# Fitting a minibinder to ATP synthase subunit delta

How does a small protein cover a nonpolar patch while satisfying the polar groups around it? This site on ATP synthase subunit delta, from Gammaproteobacteria, sets proline, tyrosine, alanine and leucine among asparagines and charged residues on a helical surface.

Target sequence: MALDNQTIARPYARALFELADASDTLEQWSEMLELLRRIISDPQMQRLMDNPELGRARLRQLLLDITEGRIDPACVNLIDLLLENGRIGLLPDIAQSYEALKNKRLGSIDVTIISAYAVNKAQEKKLAEGLKKRLGREVRVSTEKDSSLIGGVKIRAGDLVIDGSIRNKLSRLATEFGI

Starting binder, 70 residues: SYLETLASALEQMKEKGRMYRKGEITESQAIAFLIKILTPISKVEREGGPEVAEALREAYAKYRRVAHLQ

Predicted complex (target, then binder):
């Protein structure tokens, strides 16, 4: 049965994401994969890759020459694996899937703080830093004033699938900041 | 030494192949291993020559086929 390129590329992208996450090199891998995506997508490169007389060794050397100084040994290993499997042309799909995984990993949570009183910029920043620490994700904080609140604050996290533990952590943080 | 690297790489590939056949690691974990193991294979090839590395290259190709990578 035939699989589309995105389906075949997905386990490669997951593998790279896991390697990059484990070694804290997510941004480096983004840069290397974007470079490779542009090279492989280039019309002149595609004409070279379509030439049946261009051998695997010559294609490998060309890719290494173009990327010299801009990729690391693990990325060279990826190139070698893809060439050995005849899948170098999947690099654009691999890069796209990798970026989706990275963006989900690093995606921010939108948090709205609803308060009876105005919250100044310093308080917002301190709350955002505290929320980041407790939730393990970047947060984007906005504030709303609701004079009908008798006291305190409400916290709304709009973009996350909410479970009770997240709601409880947000409520405790608001209490700690006396808002 | 490259001889210690050779022995370690062969043992790692044998164990990962067994784990993959048993379903103990995923396809993406097998791909990640294939990418990582090329570094010590290249070290053995540079320091001991291609004939010394031949057993590693054969084991690598066998593991790649077991993992059904395409």
């Amino acid at each position: 049965m035939a699989l589309d390129n995105q389906t075949i590329a997905r386990p490669y992208a997951r593998a790279l994401f896991e390697l990059a996450d484990a070694s804290d090199t997510l941004e480096q891998w983004s840069e290397m994969l974007e470079l490779l995506r542009r090279i492989i997508s280039d019309p002149q490169m595609q004409r070279l890759m379509d030439n049946p007389e261009l051998g695997r060794a010559r294609l490998r050397q060309l890719l290494l020459d173009i990327t010299e100084g801009r990729i690391d040994p693990a990325c060279v290993n990826l190139i070698d694996l893809l060439l050995e499997n005849g899948r170098i042309g999947l690099l654009p799909d691999i890069a796209q899937s990798y970026e989706a995984l990275k963006n989900k990993r690093l995606g921010s949570i939108d948090v709205t703080i609803i308060s009876a009183y105005a919250v100044n910029k310093a308080q917002e920043k301190k709350l955002a830093e505290g929320l980041k620490k407790r939730l393990g994700r970047e947060v984007r904080v906005s504030t709303e004033k609701d004079s009908s609140l008798i006291g305190g604050v409400k916290i709304r996290a709009g973009d996350l699938v909410i479970d009770g533990s997240i709601r409880n952590k947000l409520s405790r943080l608001a209490t700690e900041f006396g808002i | 030494s490259y001889l210690e690297t050779l022995a370690s790489a062969l043992e790692q590939m044998k164990e990962k192949g067994r784990m993959y056949r048993k379903g103990e690691i995923t396809e993406s974990q097998a791909i990640a291993f294939l990418i990582k193991i090329l570094t010590p294979i290249s070290k053995v090839e540079r320091e001991g020559g291609p004939e010394v590395a031949e057993a590693l290259r054969e084991a690598y190709a066998k593991y790649r086929r077991v993992a059904h990578l395409q």

All structures and shifts in binding described here are computed predictions, untested by experiment. Each mutant alters the working design, meaning the best binder so far. Residues belong to the binder unless marked as the target's.

## Mutant 1

Does changing glutamate 15 to serine and lysine 36 to valine make a stronger binder?

Result: No, predicted binding is about the same, and neither change is kept. Position 15 makes no lasting target contact either way, and Val36 rests against target Leu19 as lysine does. Arg57 gains a salt bridge to target Glu84, without evident benefit.

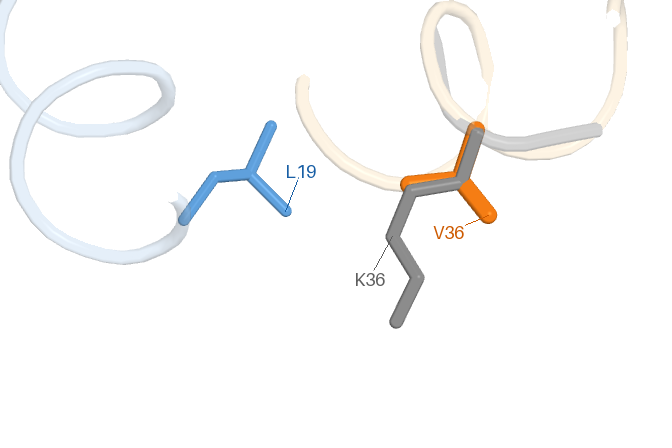
Lysine 36 to valine beside target Leu19, with the old side chain gray, the new one orange and the target blue. Here and below, any dashes link polar atoms that lie close in one sampled model; only those that persist from model to model count as bonds in the text.

## Mutant 2

True or false: changing arginine 64 and glutamine 70 to glutamate loosens binding.

Result: True, predicted binding is far weaker, with no reliable placement of the binder. In the working design, Arg64 on helix 3 touches target Leu81, pairs with target Glu84 and hydrogen-bonds to target Asn85, while loop residue Gln70 only grazes the surface. Reversing the charge facing that glutamate probably hurts, though neither change is isolated.

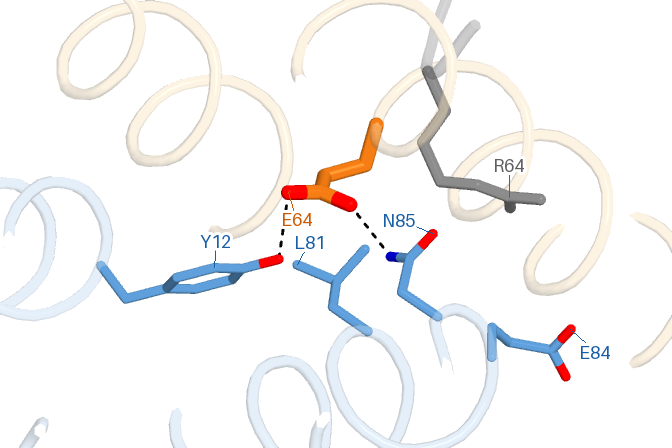
Arginine 64 to glutamate, with target Tyr12, Leu81, Glu84 and Asn85.

## Mutant 3

How does isoleucine 31 to tryptophan stack up against the working design?

Result: Far behind in predicted binding. Ile31, on helix 2, nestles against target Pro11, Tyr12 and Ala15. Tryptophan yields no dependable complex, suggesting that its double ring does not fit there.

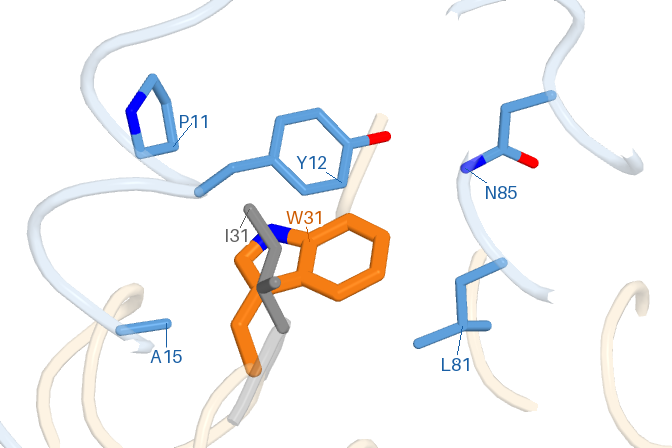
Isoleucine 31 to tryptophan, with target Pro11, Tyr12 and Ala15.

## Mutant 4

Does leucine 34 to alanine strengthen the binder's hold?

Result: Yes, predicted binding improves, and Ala34 joins the working design. This helix 2 position still touches target Leu81, and the smaller side chain may let the surfaces settle together. Arg57 also pairs with target Glu84, although that bridge brings no gain in mutant 1.

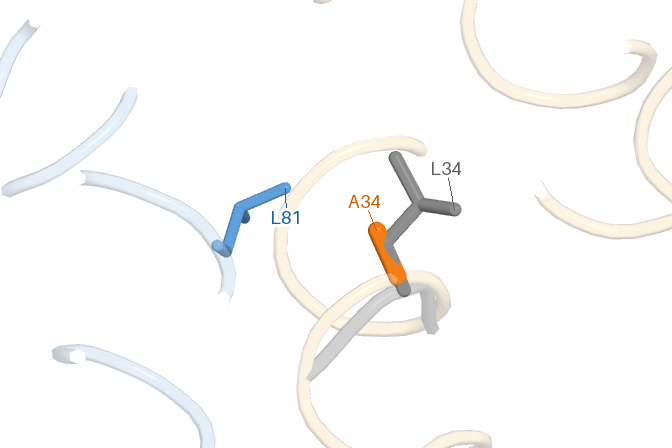
Leucine 34 to alanine beside target Leu81.

## Mutant 5

Would dropping serine 28 to isoleucine from the panel mean missing a better binder?

Result: No, predicted binding declines sharply. Either residue, on helix 2, meets target Pro11, Arg14 and Ala15, but now Ala32 loses target Ala15 and Ile35 loses target Leu78. The branched side chain may prop the helix away from the surface.

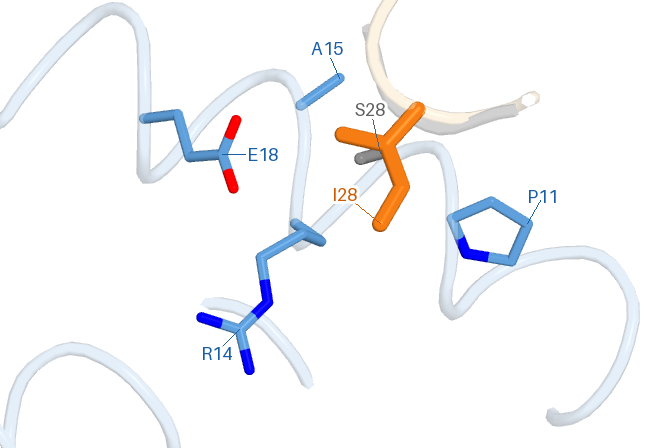
Serine 28 to isoleucine, with target Pro11, Arg14, Ala15 and Glu18.

## Mutant 6

Does isoleucine 31 to phenylalanine make a weaker or stronger partner?

Result: Much weaker, the prediction suggests. The fit against target Pro11, Tyr12 and Ala15 gives way to an uncertain binding position. As with tryptophan, an aromatic ring seems too bulky here.

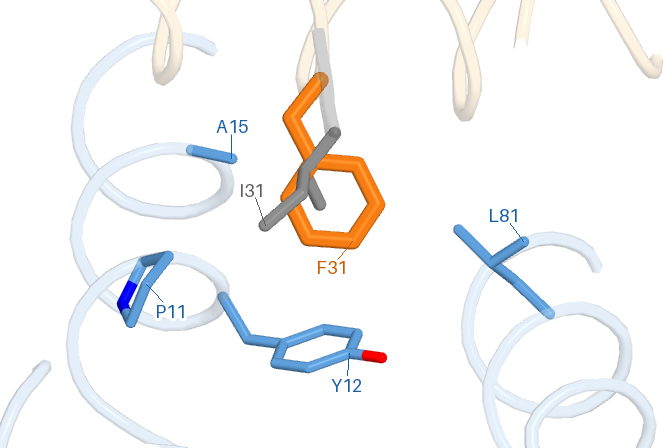
Isoleucine 31 to phenylalanine, with target Pro11, Tyr12, Ala15 and Leu81.

## Mutant 7

Is the mutant with alanine 32 to asparagine and leucine 38 to glutamate a stronger binder?

Result: No, it is predicted to be far weaker, and no trustworthy complex emerges. On the working design's helix 2, Ala32 lies against target Ala15 and Leu19, and Leu38 against target Asn77. Burying polar groups could be costly at either position.

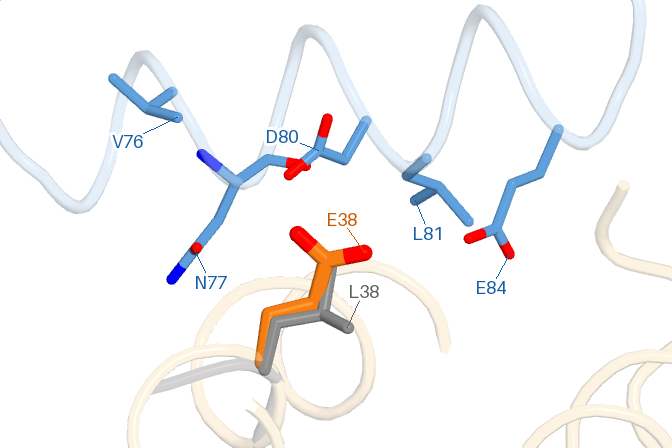
Leucine 38 to glutamate, superimposed on the earlier complex, with target Asn77, Asp80 and Leu81.

## Mutant 8

True or false: changing leucine 10 to lysine and lysine 36 to valine loosens binding.

Result: False, predicted binding is tighter, and both changes enter the working design. Position 10, on helix 1, has no persistent target contact. Val36 keeps the contact with target Leu19, a suitable nonpolar partner, and Arg64 now also lies against target Glu84. Neither change can take sole credit, especially as mutant 1 carries Val36 without improving.

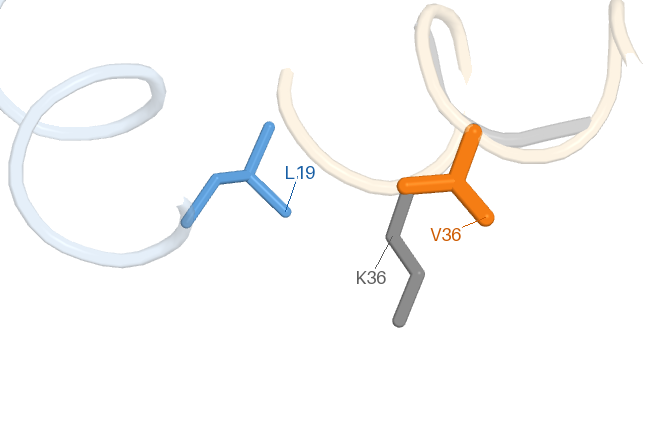
Lysine 36 to valine beside target Leu19.

## Mutant 9

How does tyrosine 60 to lysine, with glutamine 70 to valine, compare with the working design?

Result: Far behind in modelled binding. Tyr60, on helix 3, only brushes target Leu81 and Glu84, whereas Lys60 pairs with target Asp80 but approaches the target's positive Arg60. Position 70 loses its faint contact with target Asn85. The binder shifts, parting Ala34 from target Leu81 and breaking Arg64's hydrogen bond to target Asn85. New contacts, including a salt bridge from Arg65 to target Glu84, apparently fail to compensate.

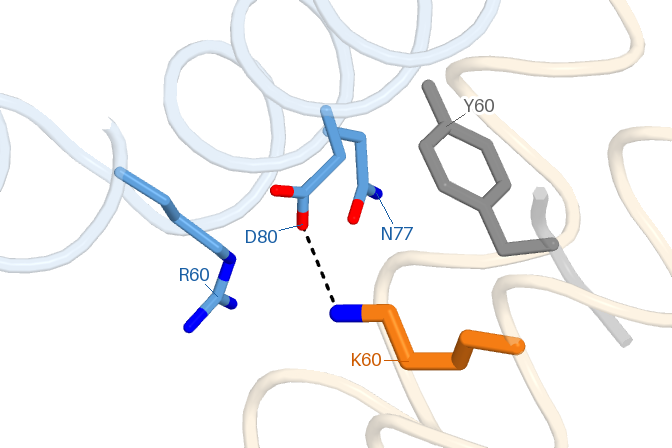
Tyrosine 60 to lysine, with the old binder overlaid on the new complex, near target Arg60, Asn77 and Asp80.

## Mutant 10

Do alanine 30 to leucine and glutamine 70 to valine strengthen the hold?

Result: No, predicted binding gets much weaker. Neither new side chain steadily touches the target, yet the binder moves, and both Arg64 and the Leu69 backbone lose hydrogen bonds to target Asn85. The harm appears indirect.

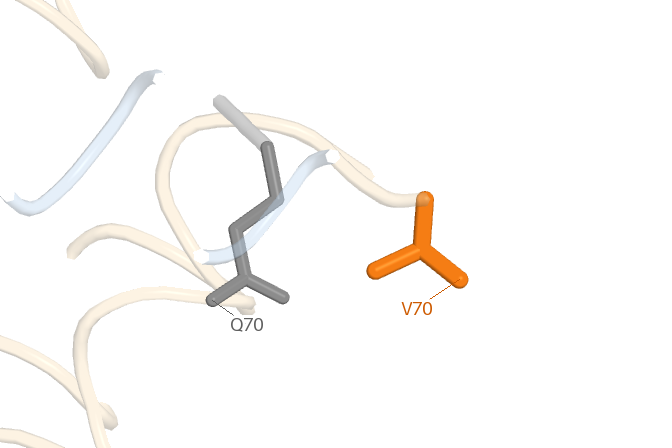
Glutamine 70 to valine, with the old binder overlaid on the new complex and no target residue close enough to draw.

## Mutant 11

Would skipping the mutant with glutamate 27 to arginine and serine 28 to glutamate mean overlooking a better binder?

Result: No, computed binding falls steeply. Position 27 leaves target Pro11, and its arginine sits near the like-charged target Arg87. Glu28 pairs with that target arginine and hydrogen-bonds to target Tyr12, but the binder is displaced, pulling Ile31 and Ala32 off target Ala15. The new polar contacts seem a poor trade for the original fit.

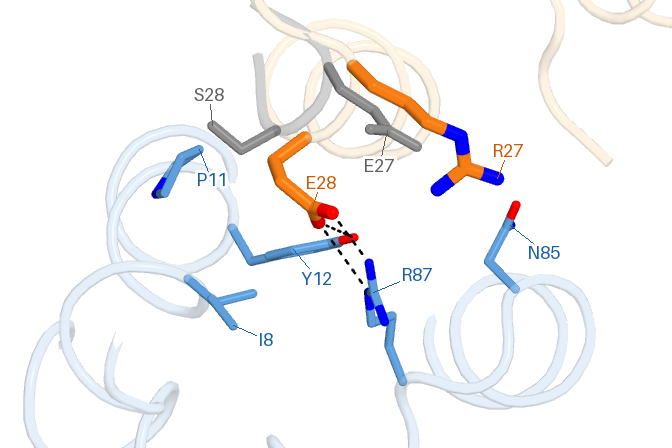
Glutamate 27 to arginine and serine 28 to glutamate, with the old binder overlaid on the new complex, near target Pro11, Tyr12 and Arg87.

## Mutant 12

Does glutamine 70 to valine alone make a weaker or stronger partner?

Result: Apparently neither, by prediction, so Gln70 stays. Both residues merely skim target Asn85, and valine also grazes target Arg87. This points to Lys60 and Leu30 as the likely problems in mutants 9 and 10.

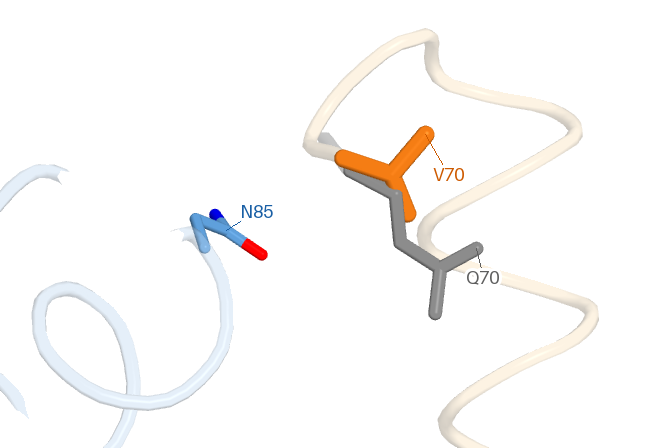
Glutamine 70 to valine near target Asn85.

## Mutant 13

Does alanine 30 to leucine alone give a stronger binder?

Result: No, it is predicted to be far weaker. Neither residue makes steady target contact, yet Val36 loses target Leu19, Arg64 loses its hydrogen bond to target Asn85, and Arg57 nears the target's positive Arg60. Extra bulk on helix 2 may disturb how the binder's own helices fit together.

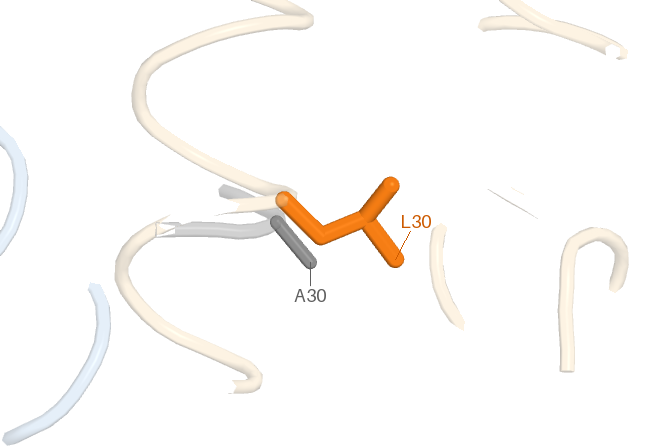
Alanine 30 to leucine, with no target residue close enough to draw.

## Mutant 14

True or false: isoleucine 35 to glutamate weakens binding.

Result: True, by a large predicted margin, and the binder cannot be placed reliably. Ile35, on helix 2, covers target Leu19 while its backbone hydrogen-bonds to target Asn77. A carboxylate there would probably shed water without finding a compensating partner.

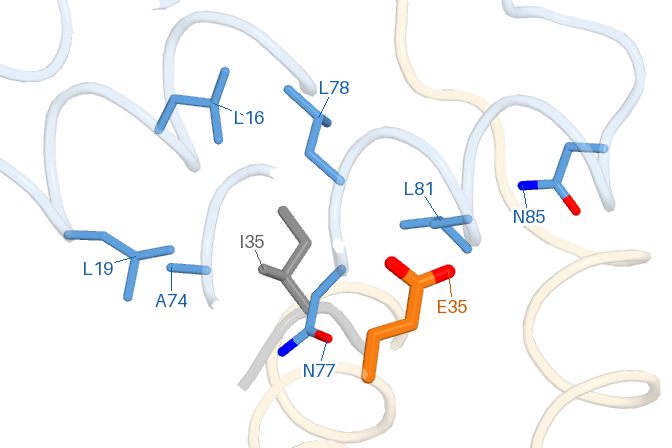
Isoleucine 35 to glutamate, superimposed on the earlier complex, with target Leu19, Asn77, Leu78 and Leu81.

## Mutant 15

How does methionine 13 to leucine measure up against the working design?

Result: Far behind in predicted binding, with no convincing bound arrangement. Met13, on helix 1, has no lasting target contact, so the interface does not explain the loss. It may support the binder's fold.

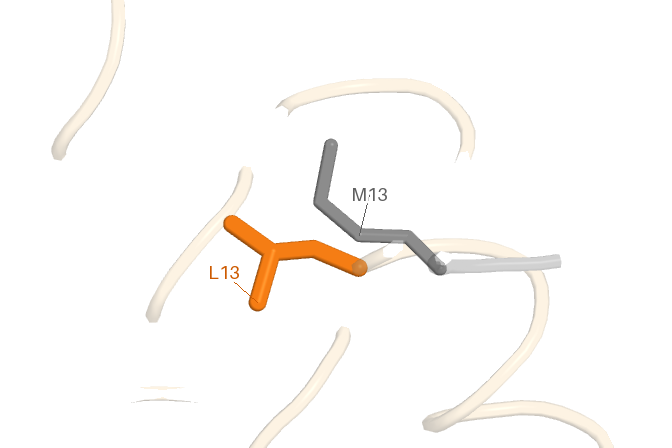
Methionine 13 to leucine, with no target residue close enough to draw.

## What the target wants

The best design is mutant 8, which carries leucine 10 to lysine, leucine 34 to alanine and lysine 36 to valine. Its interface is modelled with confidence, and it is predicted to bind far better than the start.

Final sequence: SYLETLASAKEQMKEKGRMYRKGEITESQAIAFAIVILTPISKVEREGGPEVAEALREAYAKYRRVAHLQ

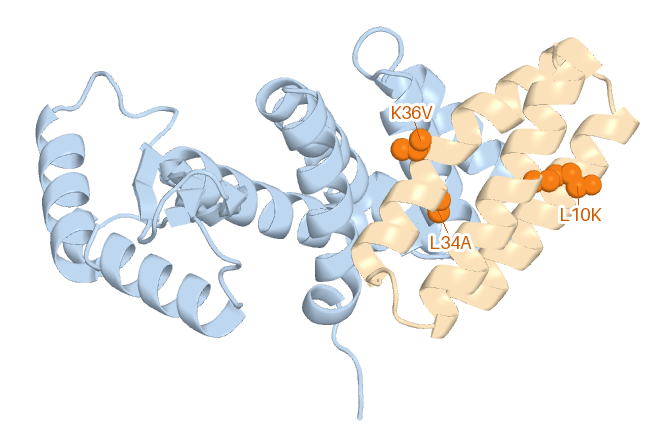
The final complex, with the target pale blue, the binder pale orange and side chains that differ from the start as orange spheres.

The predictions favor a compact, largely nonpolar face on helix 2. Small residues suit positions 28 and 32 beside target Ala15, and position 34 beside target Leu81. Branched aliphatic residues suit position 31 against target Pro11 and Tyr12, and position 35 against target Leu19, which accepts valine or lysine at 36. Polar partners complete the interface: Thr39 for target Asn77, Arg57 and Arg64 for target Glu84, and Arg64 and the Leu69 backbone for target Asn85.

The predictions disfavor aromatic rings at 31, bulk at 28 and negative charge at 35. Paired changes also cast doubt on arginine at 27, asparagine at 32, lysine at 60 and glutamate at 38 or 64. Away from the interface, they favor keeping Met13 and Ala30, which may hold the binding face in shape.